# A nanobody against a sigma-70 region 2 domain protein

## The starting interface

The starting design is a nanobody resting against the helices of an RNA polymerase sigma-70 region 2 domain-containing protein from Amnibacterium flavum. All structures here are modeled, so every effect on binding is a prediction rather than a measurement.

Target sequence: MIRVSLRRVAPVPGRVLPHQPLDQLVVLIADGNRAALSQFYDRTAPRVLALVRGSLADDRHCESIAEAVFLEVWRNAGRYDPRAGEPLAWVLTLAREEVTARLSDSERNNGSPTR

Starting nanobody: QVQLQESGGGLVQAGGSLRLSCAASGSIDDEPSAGWYRQAPGKQRELVAHSGMFGGLNYADSVKGRFTISRDNAKNTVYLQMNSLKPEDTAVYYCNALFLRSRGSADDYWGQGTQVTVSS

Predicted structure:
Amino acid sequence: MIRVSLRRVAPVPGRVLPHQPLDQLVVLIADGNRAALSQFYDRTAPRVLALVRGSLADDRHCESIAEAVFLEVWRNAGRYDPRAGEPLAWVLTLAREEVTARLSDSERNNGSPTR
Amino acid sequence: QVQLQESGGGLVQAGGSLRLSCAASGSIDDEPSAGWYRQAPGKQRELVAHSGMFGGLNYADSVKGRFTISRDNAKNTVYLQMNSLKPEDTAVYYCNALFLRSRGSADDYWGQGTQVTVSS
């Protein structure tokens, strides 16, 4: 869903504006703003889920993997460097890392289900 | 500091139903990621049902269609409705909740568990 703002206003401290730039959302997430995390999720989760689904043989775990990715966003937003890439690229890197970890666990278990 | 208290377990005949509750008390400042896990004797603990902080639901294949997780945020309570119970559902059921905290931290809490026993 796309919202268009016809005018820009200065942010109120702690308040998340509609269509806040993604890099500003990461700054707010680093400061502990949960509404910023929710907006960041809404705007990036479709791409994260598409990557995760495309990487797995079945999609039973896609939502739990996506939640783990956004928990990593929460934990690591303060270390995000905008000079190293855009926020969408950053979260997709986190998603690739999570998928790789899950696939490595599955391969080590020789495909046998474990808990 | 959060405490989780499970209730609703017990003995039930196969095919029966139970509803588990997990009430949270203490320093509750937003909606957690919450779930139910179970552990049968001699087995590893396994995920049963999970209600994510963004609304996603995830169920173990063995319980899909029979179990439903739900929550009442006004009461800080998470439920597990268990229908069509089978003897293999016998286990101690644990509630888990993960709360996002300031400065990128998250706190993970577990209840003490409630026994569910399904007789043949």

Numbering runs sequentially along each chain, without an antibody scheme. In the binder's CDR1 loop, D30 and E31 engage target R34, and S33 hydrogen-bonds to target E67. In CDR2, M53 lies against target E67 and F54 against target L37, Y41 and F70. In CDR3, L98 meets target L71, while L100 and S105 meet target W74. Framework residues D61 and Q44 reach target R60 and R115, respectively.

Every edit is to the binder, and each step is compared with the reference, the best design so far.

## The loops around target R34, E67 and W74

What does P32D do in CDR1, where the proline has no lasting contact with the target?

It is predicted to stabilize the complex and becomes the reference. D32 forms a salt bridge with target R34, and binder E31 gains a hydrogen bond to target S38, although binder D30 loses its own bridge to R34. The new carboxylate probably sits better for pairing with the positive arginine.

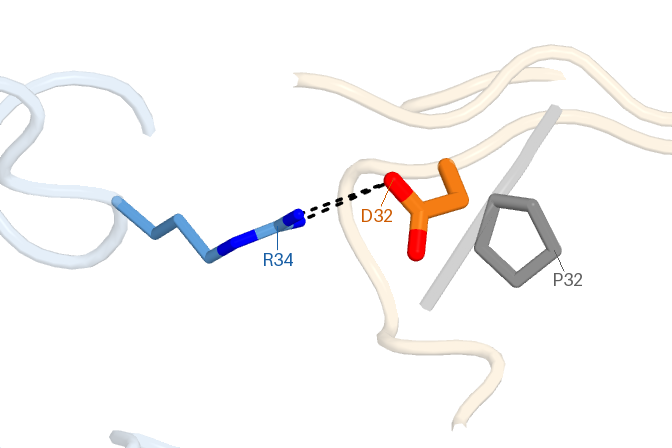
P32D beside target R34, with the old binder overlaid on the new pose; in close-ups the old side chain is gray, the new one orange and target residues blue. These views use one predicted model apiece and draw its polar contacts as dashes; the text counts only contacts that most of the models share.

In CDR3, A106 only grazes target L71 and R75. What follows from A106T?

The edit is predicted to be harmless but brings no clear gain, so it is not kept. Threonine rests against target R75 and hydrogen-bonds to it. An added contact does not necessarily improve a design.

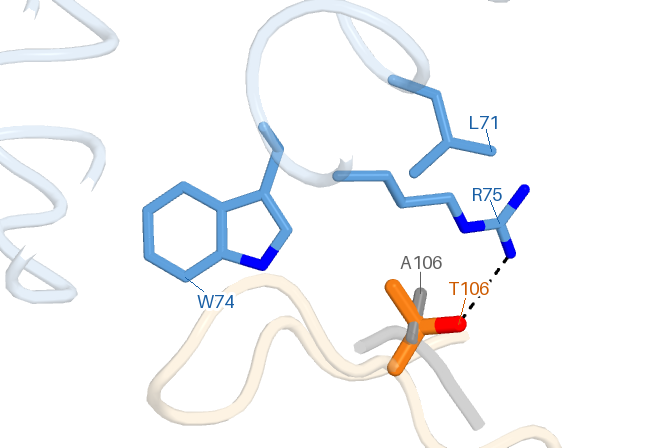
A106T with target L71, W74 and R75.

How do F54S and L100N fare together? F54 covers target L37, Y41 and F70, while L100 lies against target W74 and makes a backbone hydrogen bond to target R34.

The pair is predicted to be very harmful, and no reliable binding pose emerges. Swapping two hydrophobic side chains for polar ones probably leaves the target's nonpolar surface poorly covered, though their separate effects are unknown.

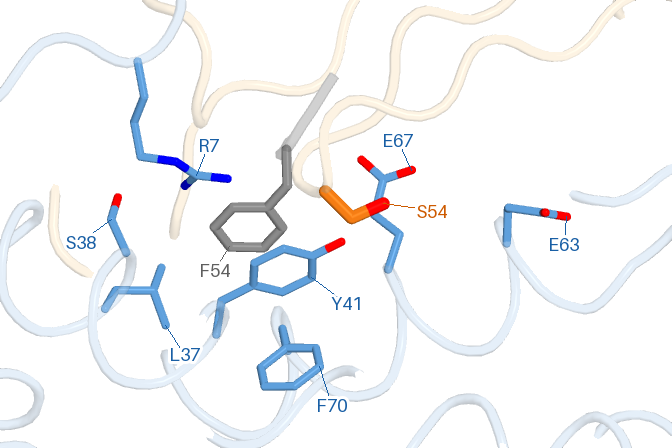
F54S overlaid on the earlier pose, near target L37, Y41 and F70.

S33 now makes only a light contact with target E67. What happens with S33L?

This step is predicted to destabilize the complex strongly. Leucine presses against target E67, binder M53 moves from that glutamate to target F70, and binder F54 loses F70. A bulky nonpolar group probably suits the carboxylate poorly and displaces its neighbors.

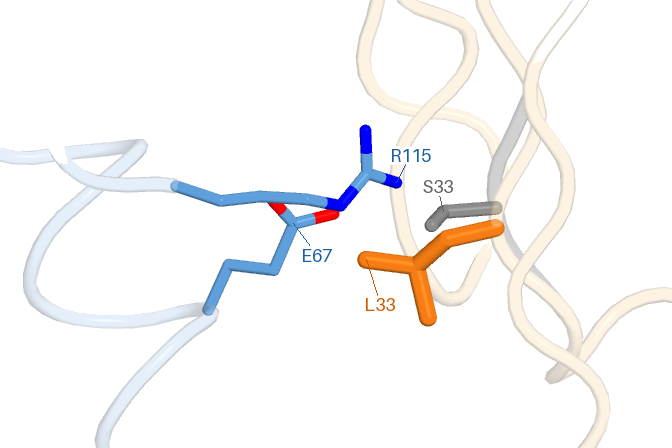
S33L with target E67 and R115.

What about D29Y with L100V? D29 forms a salt bridge with target R34, and L100 contacts target R34 and W74.

Together they are predicted to be very harmful, leaving the binder without a dependable pose. Tyrosine removes a negative charge and valine shortens a hydrophobic side chain, and either could contribute.

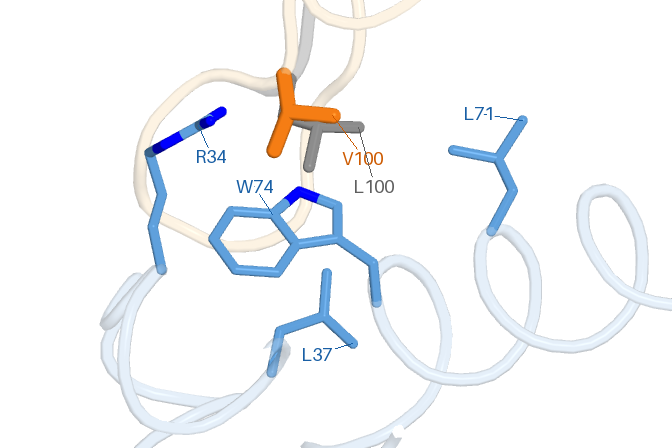
L100V near target R34, L37, L71 and W74.

D32 pairs with target R34, and A106 brushes target L71 and R75. What comes of combining D32E and A106T?

This combination is predicted to be helpful, and both edits enter the reference. E32 keeps the salt bridge and also lies along target R34, while T106 hydrogen-bonds to target R75. Binder M53 gains a backbone hydrogen bond to R34, as binder D29 lets go of it. Since A106T alone changed little, the longer glutamate is the likelier source of the gain.

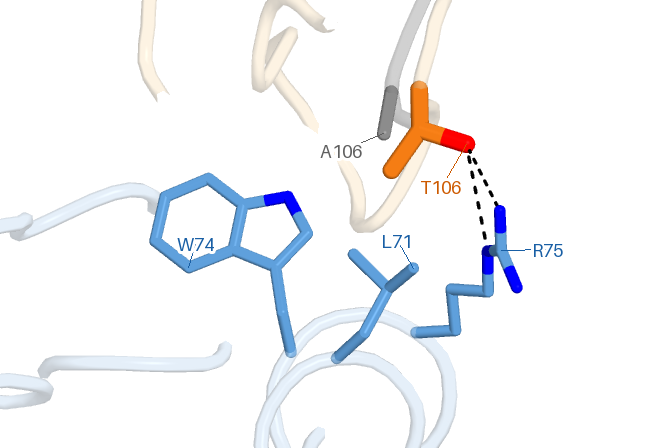
A106T among target L71, W74 and R75.

S105 hydrogen-bonds to target W74 through the backbone. What is the effect of S105F?

It is predicted to destabilize the complex. The hydrogen bond survives, but the binder repositions and its M53 loses target L71. The ring gains no contact, so its bulk may simply disturb how the loop sits.

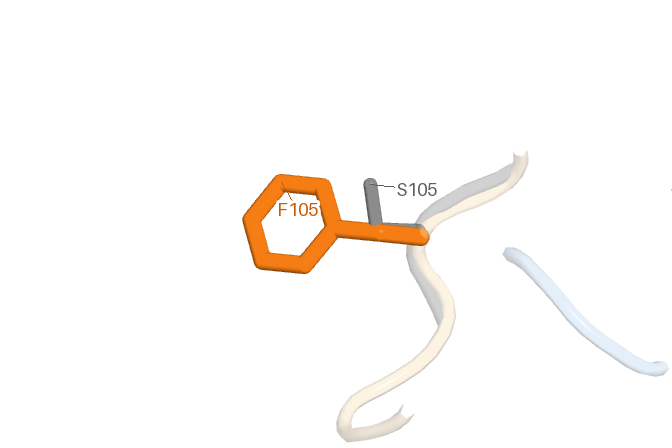
S105F, with no target residue near enough to draw.

How does F54Y affect a ring that contacts target L37, Y41 and F70?

A large destabilization is predicted. The binder adopts another pose, in which the tyrosine keeps only target Y41. The added hydroxyl probably fits badly in this largely nonpolar patch.

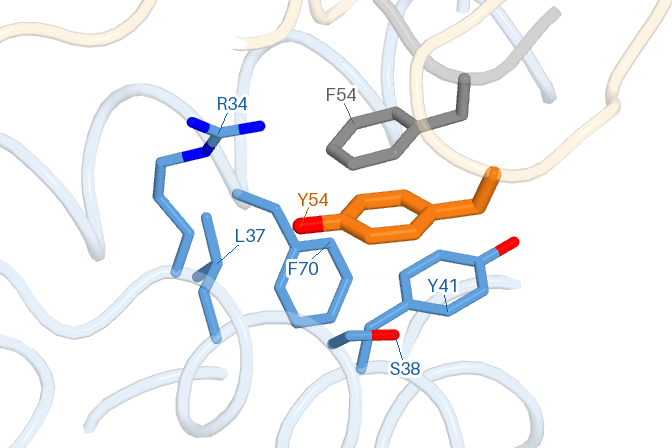
F54Y with target L37, Y41 and F70.

G56 in CDR2 has no consistent partner on the target. What does G56N change?

The edit is predicted to stabilize the complex and joins the reference. Asparagine rests against target E63 and hydrogen-bonds to target E67, which binder H50 now also lies against. A neutral amide can donate a hydrogen bond to this acidic surface, which plausibly explains the gain.

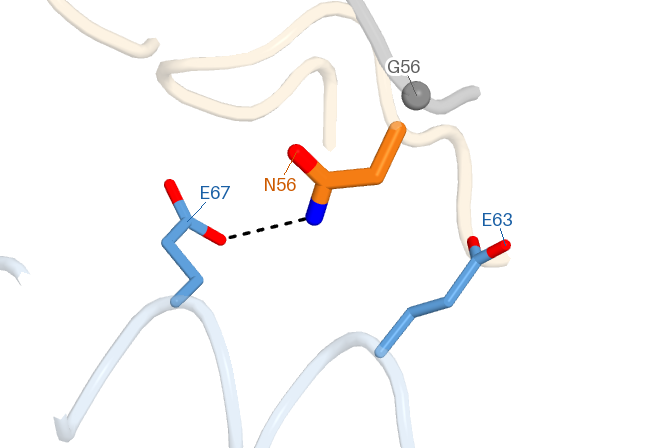
G56N beside target E63 and E67.

## CDR2 and its flanking loops

What results from N58K with L100M? N58 makes no stable target contact, and L100 rests against target W74.

The two are predicted to be very harmful. Lysine merely skims target H61 and S64. Methionine reaches target R34 and L37 as well as W74, but the binder moves and its M53 loses the backbone bond to R34. The wider reach may come at the expense of the overall fit, though this step cannot separate the edits.

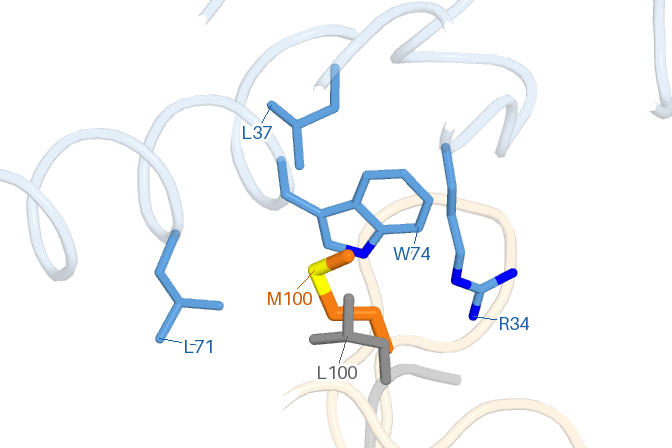
L100M with target R34, L37, L71 and W74.

E32 bridges to target R34. M53 makes backbone hydrogen bonds to target R34 and E67 and lies against E67 and L71. How do E32D and M53V fare?

They are predicted to destabilize the complex greatly. Aspartate retains the salt bridge, but valine keeps only target E67. In the altered pose, binder H50 and N56 also lose interactions with that glutamate. Both side chains are shorter, so lost reach is a likely cause.

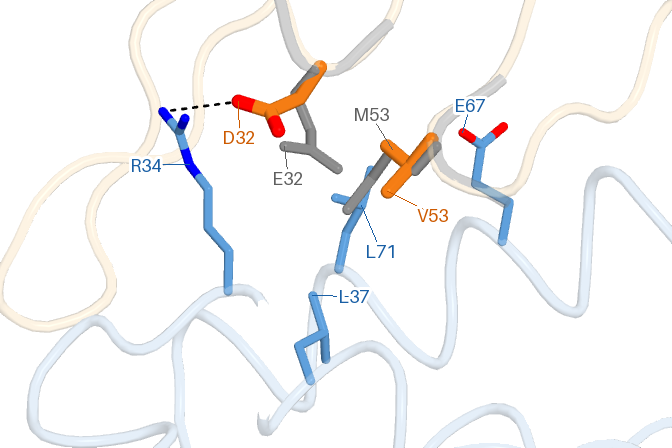
M53V and E32D with target R34, L37, E67 and L71.

What does S105G do to a residue whose link to target W74 is a backbone hydrogen bond?

It is predicted to be very harmful, and the model cannot place the binder reliably. The contacts do not explain this. Since phenylalanine also fared worse, serine may help shape the loop, with glycine too flexible and a ring too bulky.

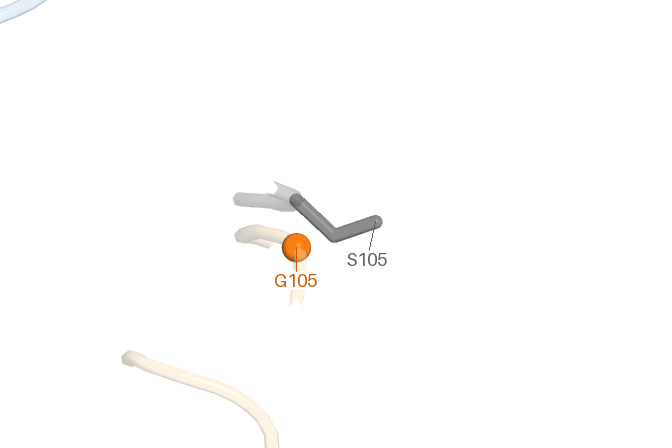
S105G overlaid on the earlier pose, with no target residue near enough to draw.

And L100M alone, replacing the leucine against target W74?

Strong destabilization of the complex is predicted. Methionine touches target R34, L37, L71 and W74, yet the binder is displaced. This edit is thus enough to do the damage without N58K, and leucine's particular shape seems to matter more than the breadth of contact.

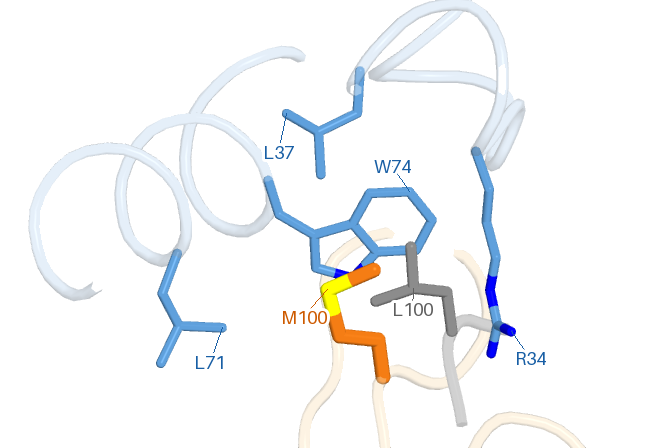
L100M among target R34, L37, L71 and W74.

What happens when E32D, at the salt bridge to target R34, accompanies N58K, at a position with no settled contact?

The pairing is predicted to be harmful. D32 keeps the bridge, and lysine only brushes target H61 and S64. Binder D29 and E31 also pair with R34, but as the binder resettles, its M53 loses target R34 and its F54 loses target F70. The extra salt bridges apparently do not make up for those losses.

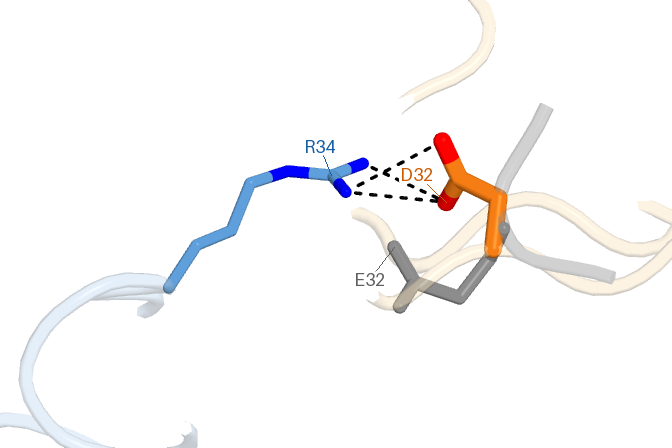
E32D next to target R34.

How does E32D behave by itself, where glutamate both lies along target R34 and pairs with its charge?

Alone, too, it is predicted to destabilize the complex. The salt bridge persists, but the binder moves, with the same losses at its M53 and F54. This isolates the value of glutamate, whose extra methylene probably lets it reach R34 while CDR2 stays seated.

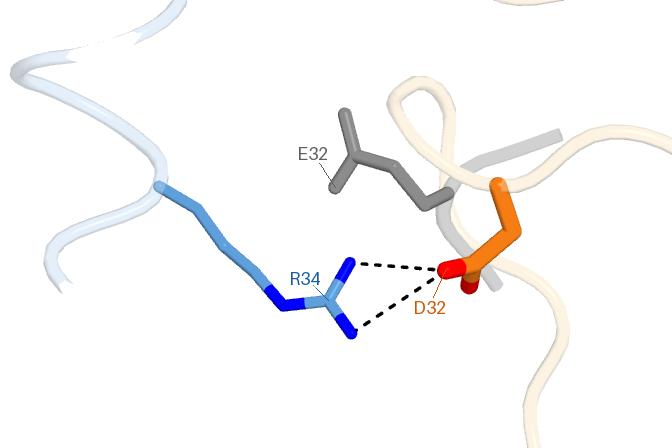
E32D and target R34.

M53 spans target R34, E67 and L71, while N58 has no regular partner. What do M53V and N58K do together?

These edits are predicted to be very harmful. Valine again holds only target E67, and lysine grazes target R60, H61 and S64. Because N58K added no evident harm to E32D, the short, branched valine is the likelier cause, though it is never tried alone.

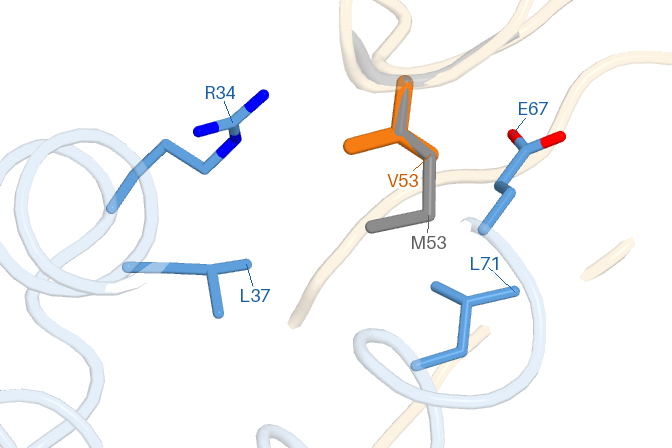
M53V with target R34, L37, E67 and L71.

## CDR3 and the aromatic contacts

R101 makes a backbone hydrogen bond to target W74, and G104 lightly touches target W74 and R75. What follows from R101N with G104P?

The step is predicted to destabilize the complex severely. N101 keeps the bond and proline meets target A30 and W74, but the binder slides and its H50 no longer lies against target E67. Proline may constrain the loop unfavorably, or the arginine may be missed.

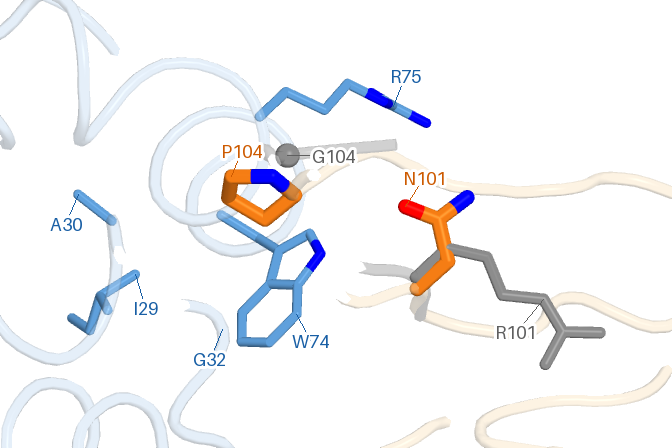
G104P and R101N near target A30, W74 and R75.

What of L100I with G104L, where the leucine rests on target W74 and the glycine skims W74 and R75?

This pair is predicted to be very harmful and yields no trustworthy pose. Isoleucine branches closer to the backbone, and leucine adds bulk where glycine had none. Either might upset the loop's fit.

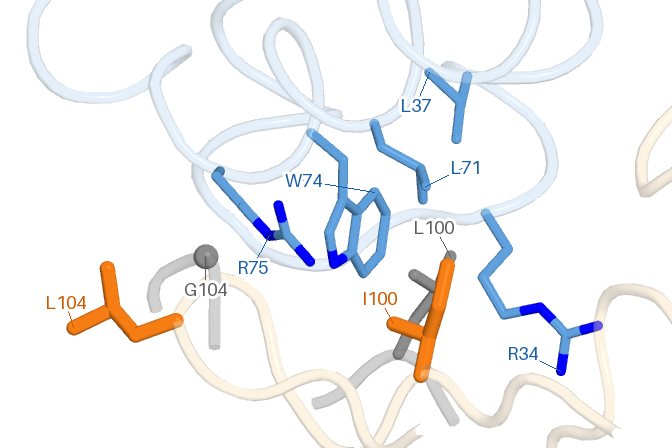
L100I and G104L near target R34, L37, L71, W74 and R75.

With N56 now present, how does F54Y fare at the contact with target L37, Y41 and F70?

It is again predicted to destabilize the complex strongly, this time with no credible pose. Seeing this in two backgrounds supports the inference that the patch disfavors a hydroxyl.

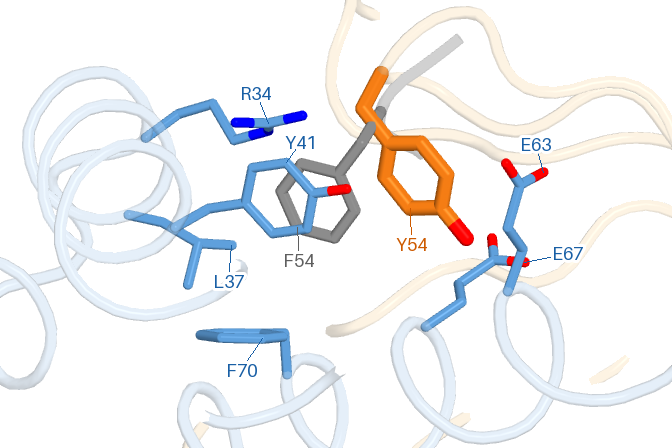
F54Y overlaid on the earlier pose, near target L37, Y41 and F70.

## What this target wants

The best design is the reference established by G56N. It carries P32E, G56N and A106T relative to the start, has a confidently modeled interface, and is predicted to form a much more stable complex.

Final nanobody: QVQLQESGGGLVQAGGSLRLSCAASGSIDDEESAGWYRQAPGKQRELVAHSGMFGNLNYADSVKGRFTISRDNAKNTVYLQMNSLKPEDTAVYYCNALFLRSRGSTDDYWGQGTQVTVSS

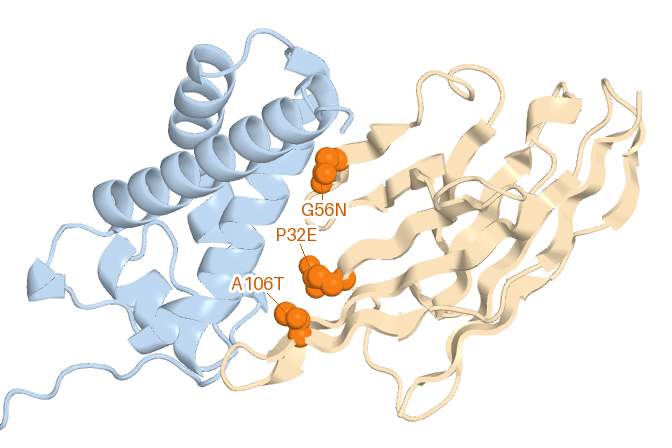
The whole final complex, with the target pale blue, the binder pale orange and side chains that differ from the start as orange spheres.

At the polar sites, the predictions favor an acid at binder position 32 for target R34, with glutamate preferred to aspartate. Target E67 suits polar partners, supplied by binder H50 and N56, and disfavors a leucine at binder position 33. Binder D61 pairs with target R60, and binder T106 bonds to target R75, though it shows little benefit alone.

At the nonpolar sites, they favor binder F54 against target L37, Y41 and F70, and binder L100 against target W74. Binder M53 and L98 cover target L71, with methionine's length apparently useful. Binder R101 and S105 hold W74 through backbone hydrogen bonds, and serine is preferred at 105 to both glycine and phenylalanine.

The predictions argue against a hydroxyl at binder position 54, methionine at 100 and, less certainly, valine at 53 or replacing G104. Even chemically similar residues can unseat this binder, so new contacts appear most useful when they preserve its existing fit.